# Nanobody substitutions against a DUF4325 domain-containing protein

The starting design was a 116-residue nanobody modelled against a DUF4325 domain-containing protein from Bacteroidota. All structures and binding effects here came from computation, with none measured.

Target sequence: MSVINITDITHSKRAISAADGEVLFDKIKSHIDKKEKVVLDFSGIELTITAFLNSSIGKLYSLYSSDEIKEHLDIKNLPNEEISLLKLVIDRAKQRFTKEYPSDLDSIDIVNED

Starting nanobody: QVQLQESGGGLVQAGGSLRLSCVASGRSVSDYINVWFRQAPGKERKFVAAIDGGKTDYAESVKGRFTISRDNAKNTVHLQMNSLKPEDTAVYYCHSGEYFSSDDYWGKGTQVTVSS

In silico complex, binder last:
Amino acid sequence: MSVINITDITHSKRAISAADGEVLFDKIKSHIDKKEKVVLDFSGIELTITAFLNSSIGKLYSLYSSDEIKEHLDIKNLPNEEISLLKLVIDRAKQRFTKEYPSDLDSIDIVNED
Amino acid sequence: QVQLQESGGGLVQAGGSLRLSCVASGRSVSDYINVWFRQAPGKERKFVAAIDGGKTDYAESVKGRFTISRDNAKNTVHLQMNSLKPEDTAVYYCHSGEYFSSDDYWGKGTQVTVSS
Repeated sequence: MSVINITDITHSKRAISAADGEVLFDKIKSHIDKKEKVVLDFSGIELTITAFLNSSIGKLYSLYSSDEIKEHLDIKNLPNEEISLLKLVIDRAKQRFTKEYPSDLDSIDIVNED
Repeated sequence: QVQLQESGGGLVQAGGSLRLSCVASGRSVSDYINVWFRQAPGKERKFVAAIDGGKTDYAESVKGRFTISRDNAKNTVHLQMNSLKPEDTAVYYCHSGEYFSSDDYWGKGTQVTVSS
């Protein structure tokens, strides 16, 4: 298990840059590819925005299943005010990159040609 | 290029209401995750509310009192603020972020002052 301190990437209390987000993304990707757990520690971060969150965490859903991400990635010490924003980013990423199950798989078309 | 302009701030008594507007130019507000942040004096900007399509979310401190919405015809994002408290005093910023890109846009902010 590895811990990534977000401030070691941003060198700032603000996690707002997509460039920094992509650095984080590459580090997370390296751990997931090795089947290693990684913890993102947001201690010292006072502001984050969608540019950082999309480029670091949202982008993972383009490469990995939700189950793989959940198994290998944990997040700690994210300010309470920013948890809501992260949830929205993740929900959008899942919608974009995962196939929607047919909500009506049970509604198989009845063959009218009988 | 996207430009965002906030309006609707002002001075209000505790328990009162204000409605903030953020008018976007250049692109449709429906193409972005639209977020309101606020910055109290001497503090960092904090998340208040976000809207993405039909989904909304709120900071716990404002849930039940604030409502974010969009008016696509006027290309405007709104923040309805009810039951205002002195701790809601801040500059409120409109923010628009693209999905999976480096582009993000900020308004100049509008001051909200809630007196006790």

Numbering is sequential along each chain rather than by an antibody scheme. The nanobody's framework residues Phe37 and Trp106 lay against the target loop carrying Leu47 and Ile49, and its Glu44 paired with target Arg14. Framework Phe47 and CDR2 covered the target's helical surface from Glu81 to Arg92, while CDR3 reached target Ile49, Asn54, Arg92 and Arg96.

## Step 1: Ala50 to Ile, Asp52 to Phe

This CDR2 pair was strongly disfavored by the calculation, and the complex could not be modelled reliably. Ala50 had grazed target Leu88, and Asp52 had formed a salt bridge with target Arg92. Added bulk and lost charge pairing could each have contributed.

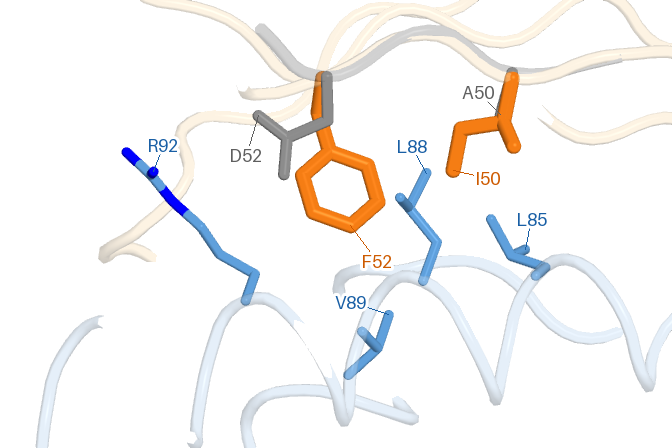
Ala50 to Ile and Asp52 to Phe overlaid on the earlier pose near target Leu88 and Arg92, with old side chains gray, new ones orange and target residues blue. Here and below, any dashes link polar atoms that lie close in one sampled model; a bond that most other predictions lack is treated as absent in the text.

## Step 2: Phe100 to Met, Ser101 to Tyr

Predicted affinity fell sharply with these CDR3 substitutions, and the binding mode became uncertain. Phe100 had rested against target Arg96, whereas Ser101 had no consistent partner. Losing one ring or adding the other might have unsettled the loop.

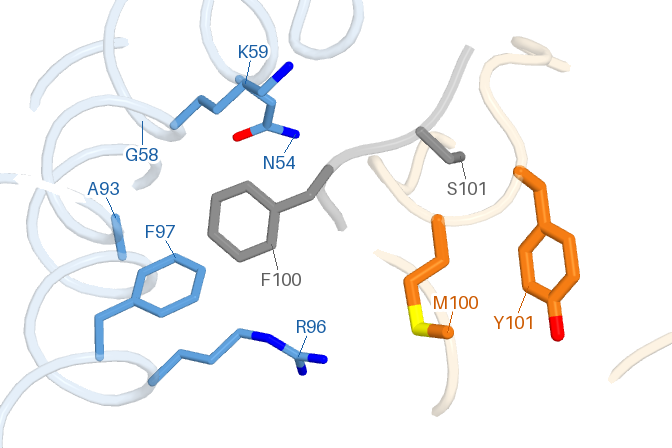
Phe100 to Met and Ser101 to Tyr overlaid on the earlier pose near target Arg96 and Phe97.

## Step 3: Val35 to Glu, Tyr58 to Arg

The calculation heavily disfavored the pair and found no dependable placement. Val35 in CDR1 had brushed target Leu85, a nonpolar neighbor poorly suited to a carboxylate. Tyr58 in CDR2 had bonded to target Ser84 through its backbone, which arginine could in principle also do.

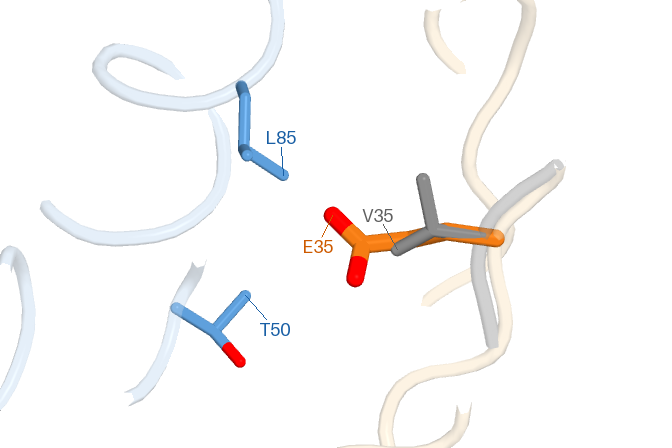
Val35 to Glu overlaid on the earlier pose near target Thr50 and Leu85.

## Step 4: Asp104 to Tyr

Tyrosine at this CDR3 position brought a large fall in predicted affinity. It kept aspartate's contact with target Ile49 and reached Ala51, but framework Trp106 lost target Ile49 and framework Arg45 left target Leu47 and Arg14. The local gain may have cost framework packing.

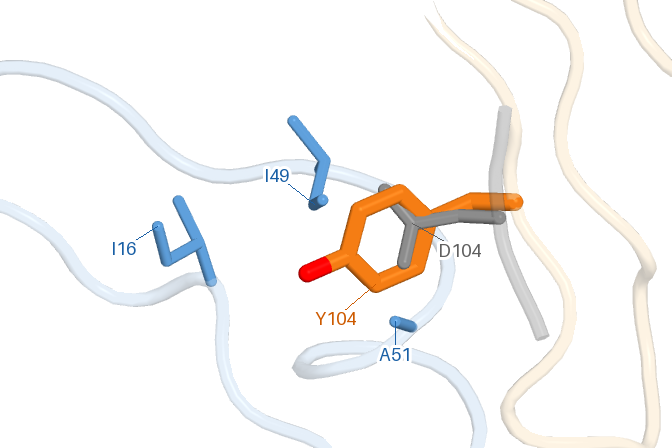
Asp104 to Tyr beside target Ile16, Ile49 and Ala51.

## Step 5: Ile33 to Tyr

This CDR1 substitution was strongly disfavored, leaving the nanobody's position unresolved. Ile33 had sat against helical Thr50 of the target, where a long, rigid ring may have been too large.

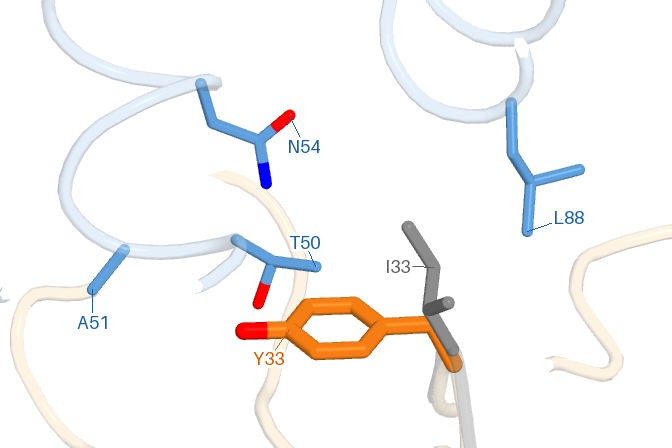
Ile33 to Tyr overlaid on the earlier pose near target Thr50 and Ala51.

## Step 6: Asp57 to Thr, Asp104 to Tyr

Predicted affinity rose, and the pair entered the running best. Thr57 in CDR2 touched target Ser84 as aspartate had. Tyr104 again met target Ile49 and Ala51, now without the framework losses.

Only Thr57 distinguished this design from step 4, so it helped, at least alongside Tyr104. Removing a negative charge near the target's Glu81 and Leu88 is a plausible reason, though the contacts did not establish it.

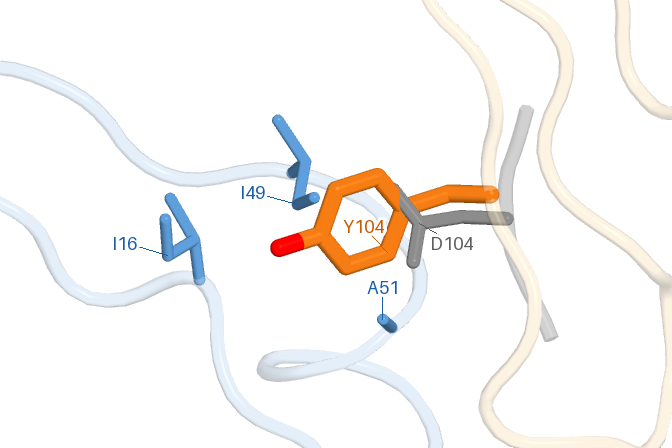
Asp104 to Tyr among target Ile16, Ile49 and Ala51.

## Step 7: Tyr99 to Trp

Predicted affinity barely moved, and Tyr99 stayed in CDR3. Tryptophan preserved the backbone hydrogen bond to target Asn54 and the contact with Arg92, adding packing against Asn54, Leu88 and Val89. The contacts did not explain why this wider coverage brought no gain.

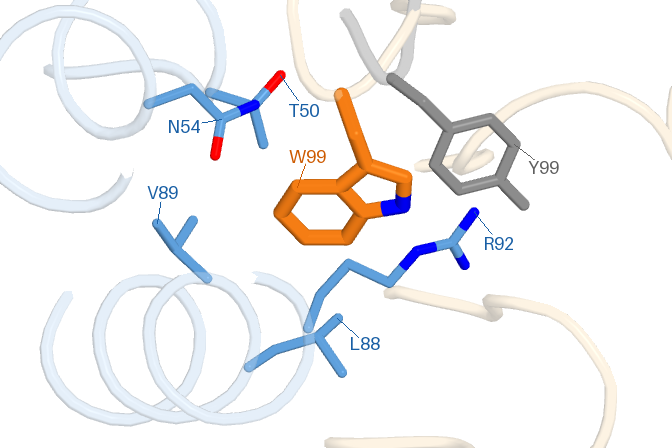
Tyr99 to Trp beside target Asn54, Leu88, Val89 and Arg92.

## Step 8: Ile33 to Leu, Gly97 to Ile

Together these sent predicted affinity steeply down, with no trustworthy model of the complex. Ile33 had pressed on target Thr50, and Gly97 in CDR3 had just reached the same residue. Reshaping one side chain while adding a large branched one probably crowded that spot.

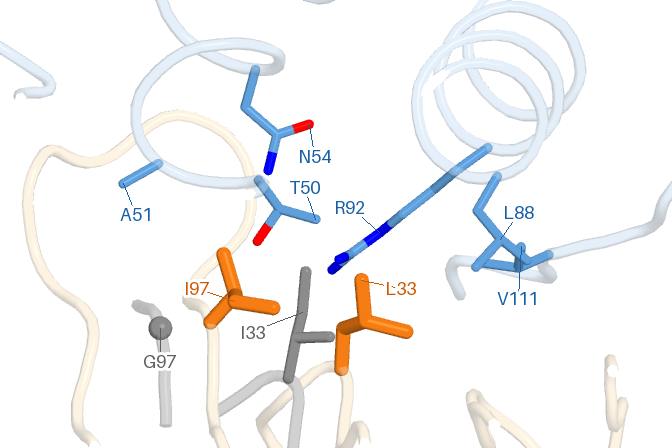
Ile33 to Leu and Gly97 to Ile near target Thr50, Ala51 and Asn54.

## Step 9: Ala50 to Ile

On its own, this substitution was heavily disfavored and left the docking uncertain. Alanine's light touch on target Leu88 apparently did not mean there was room for isoleucine. This substitution alone could have accounted for step 1.

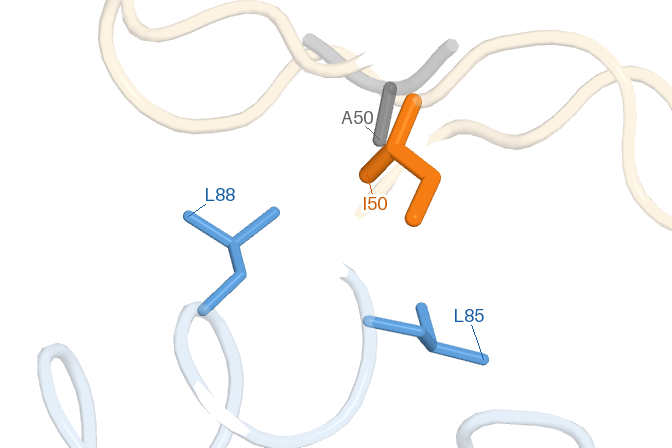
Ala50 to Ile next to target Leu85 and Leu88.

## Step 10: Ile33 to Tyr

Made on the newer running best, the substitution again caused a large fall in predicted affinity. Tyr33 still contacted target Thr50, but framework Glu44 lost its packing against target Arg14, and framework Arg45 left target Leu47 and Arg14. Fitting the ring may have shifted the nanobody.

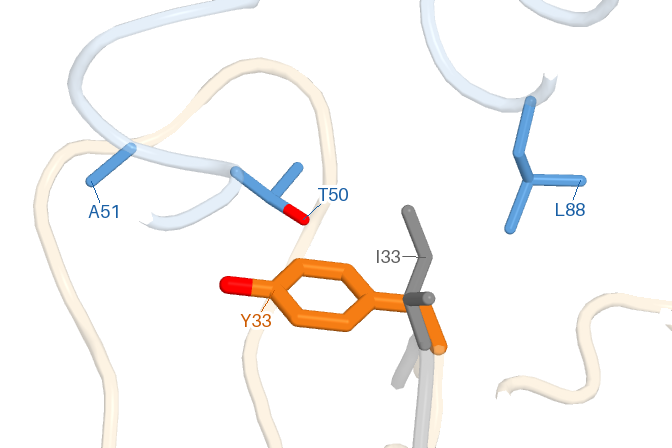
Ile33 to Tyr next to target Thr50, Ala51 and Leu88.

## Step 11: Tyr99 to Phe, Tyr104 to Asp

The calculation was essentially indifferent to this pair, which was not kept. Phe99 lost the backbone bond to target Asn54 but lay against Asn54, Arg92, Ala93, Arg96 and Phe97. Asp104 reached target Ile49 and Ala51 just as tyrosine had. Neither hydroxyl seemed essential, although opposing effects could have cancelled.

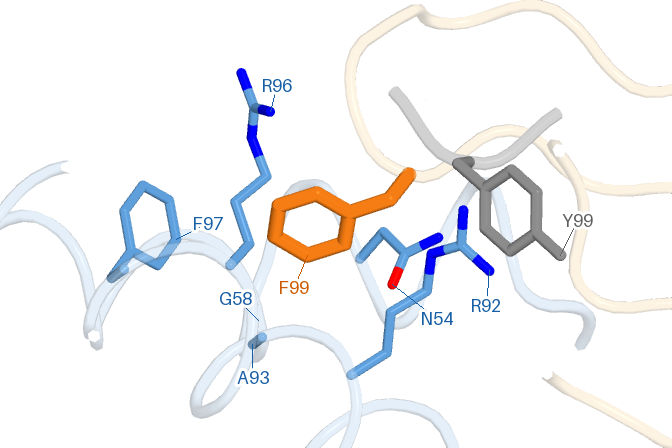
Tyr99 to Phe among target Asn54, Arg92, Ala93, Arg96 and Phe97.

## Step 12: Tyr104 to Trp

Predicted affinity fell a long way with tryptophan, and no clear binding mode emerged. The surface at target Ile49 and Ala51 had accommodated both aspartate and tyrosine, so the broader indole was probably too bulky.

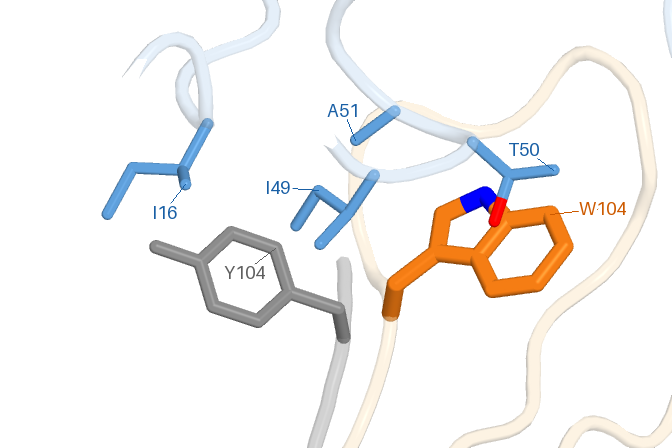
Tyr104 to Trp beside target Ile49, Thr50 and Ala51.

## Step 13: Asp52 to Asn, Tyr99 to Phe

The combination was strongly disfavored and could not be placed reliably. Asp52 had touched target Leu88 and paired with Arg92, while Tyr99 had contacted target Asn54 and Arg92. Since Phe99 was tolerated in step 11, suspicion fell on the lost charge at 52, though Asn52 was never tested alone.

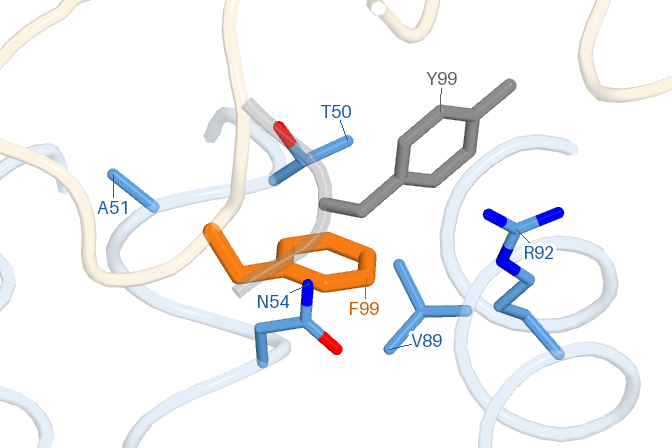
Tyr99 to Phe overlaid on the earlier pose near target Asn54, Val89 and Arg92.

## Step 14: Gly97 to Ala, Phe100 to Glu

The calculation favored these substitutions, and both joined the running best. Glu100 kept phenylalanine's contact with target Arg96 and added a salt bridge to it. Ala97, like glycine, only skimmed target Thr50, but may have stiffened CDR3. Charge pairing was an appealing explanation, yet neither substitution was isolated.

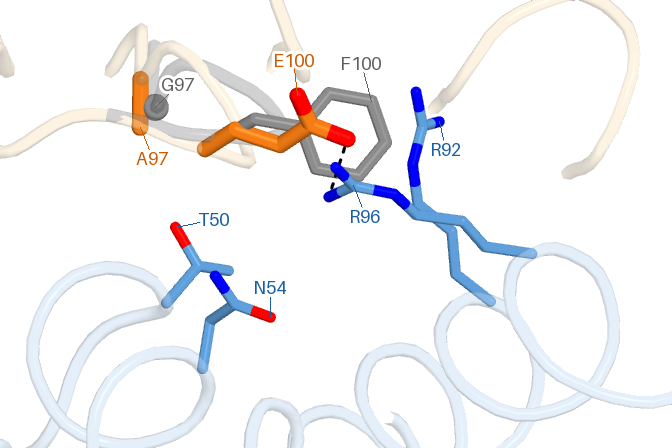
Gly97 to Ala and Phe100 to Glu near target Thr50, Arg92 and Arg96.

## Step 15: Asp52 to Ile, Tyr104 to Trp

Predicted affinity fell steeply, and the modelled arrangement was unreliable. Isoleucine could not replace Asp52's salt bridge with target Arg92, and tryptophan replaced the tyrosine against target Ile49 and Ala51. Trp104 had already been heavily disfavored alone, so this said little about position 52.

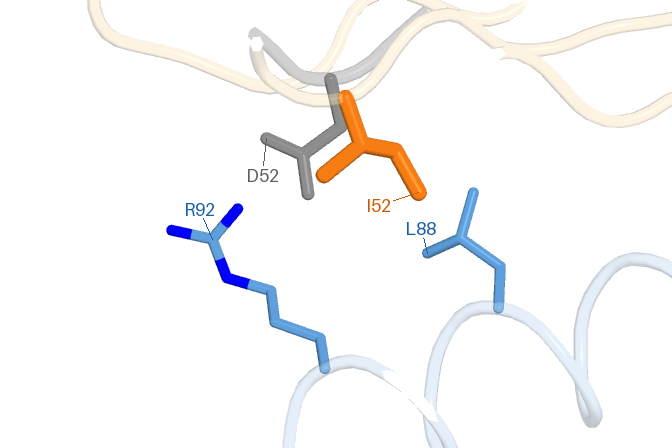
Asp52 to Ile overlaid on the earlier pose near target Leu88 and Arg92.

## Step 16: Lys55 to Ile, Tyr99 to Glu

This pair was markedly disfavored, with no credible docking. Lys55 in CDR2 had formed a salt bridge with target Asp91. Tyr99 by then lay against target Asn54, Val89 and Arg92, hydrogen bonding to Asn54 and the backbone of Val89 and Ala93. Losing either the charge pair or the ring could have been costly.

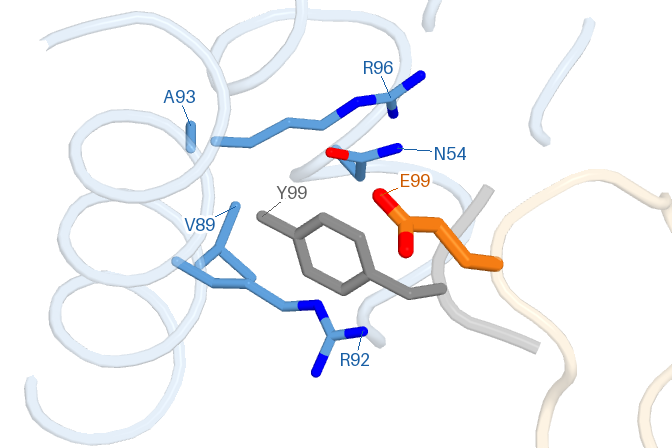
Tyr99 to Glu overlaid on the earlier pose near target Asn54, Val89 and Arg92.

## Step 17: Tyr99 to Trp

This time predicted affinity rose with tryptophan, which was carried forward. It gave up tyrosine's hydrogen bonds but spread across target Thr50, Asn54, Leu88, Val89 and Arg92. The nanobody's Asp52 lost target Arg92, while its Glu100 paired with both Arg92 and Arg96.

Unlike in step 7, Ala97 and Glu100 were present. They may have positioned the loop to benefit from the larger ring.

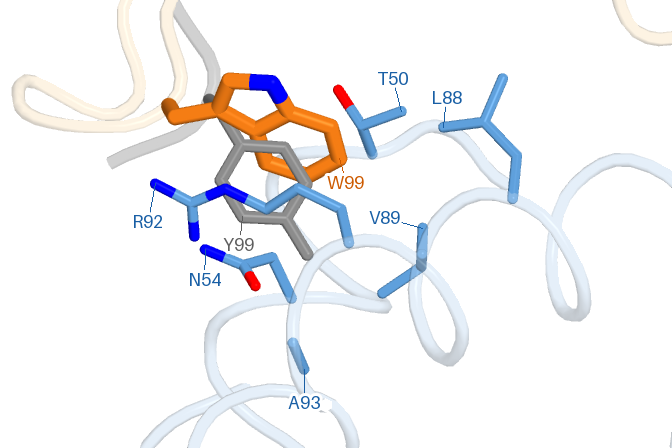
Tyr99 to Trp among target Thr50, Asn54, Leu88, Val89 and Arg92.

## Step 18: His95 to Val, Glu100 to Trp

A large fall in predicted affinity followed these CDR3 substitutions, and the complex became ill-defined. His95 had lain against target Ile49, and Glu100 had bridged target Arg92 and Arg96. Tryptophan could not supply that charge, though the shorter valine may also have hurt.

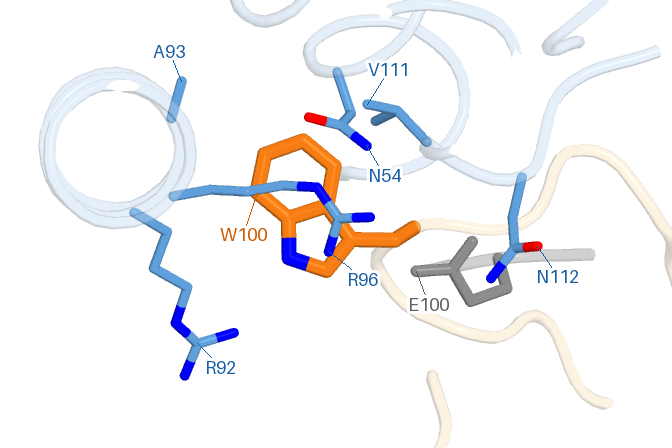
Glu100 to Trp near target Arg92, Ala93 and Arg96.

## The final design

The best design came from step 17 and carried Asp57 to Thr, Gly97 to Ala, Tyr99 to Trp, Phe100 to Glu and Asp104 to Tyr. Its predicted affinity was far above the start's, and its interface was modelled with confidence.

Final nanobody: QVQLQESGGGLVQAGGSLRLSCVASGRSVSDYINVWFRQAPGKERKFVAAIDGGKTTYAESVKGRFTISRDNAKNTVHLQMNSLKPEDTAVYYCHSAEWESSDYYWGKGTQVTVSS

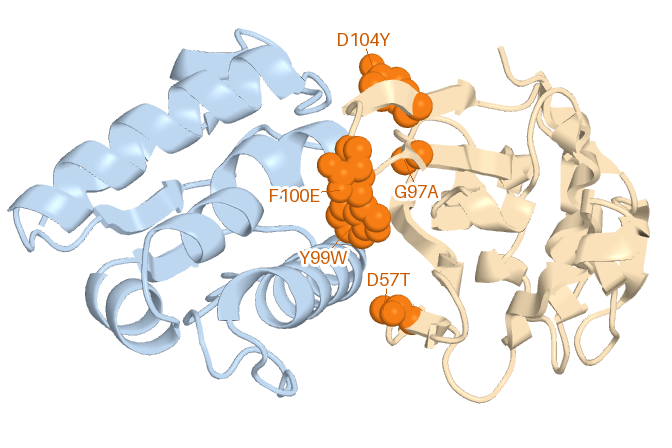
The final complex, with the target pale blue, the nanobody pale orange and side chains differing from the start as orange spheres.

## What the predictions favored

The favored design covered the target's Leu47 and Ile49 with nanobody Phe37, His95, Tyr104 and Trp106, and laid Phe47 against target Glu81, Ser84 and Leu85. Its charges complemented the target's: Glu44 with Arg14, Lys55 with Asp91, and Glu100 with Arg92 and Arg96. Several of these positions were never varied, so their importance was inferred from the models.

The predictions favored a large aromatic at nanobody position 99, against target Leu88 and Val89, once Ala97 and Glu100 were in place. Small, neutral Thr57 suited the surface at target Ser84, and Tyr104 was favored only in its company.

Extra bulk was the main thing to avoid, as Tyr33, Ile50 and Trp104 were each disfavored alone. Every design that removed the charge of Asp52, Lys55 or Glu100 was also disfavored, though always with a second substitution present.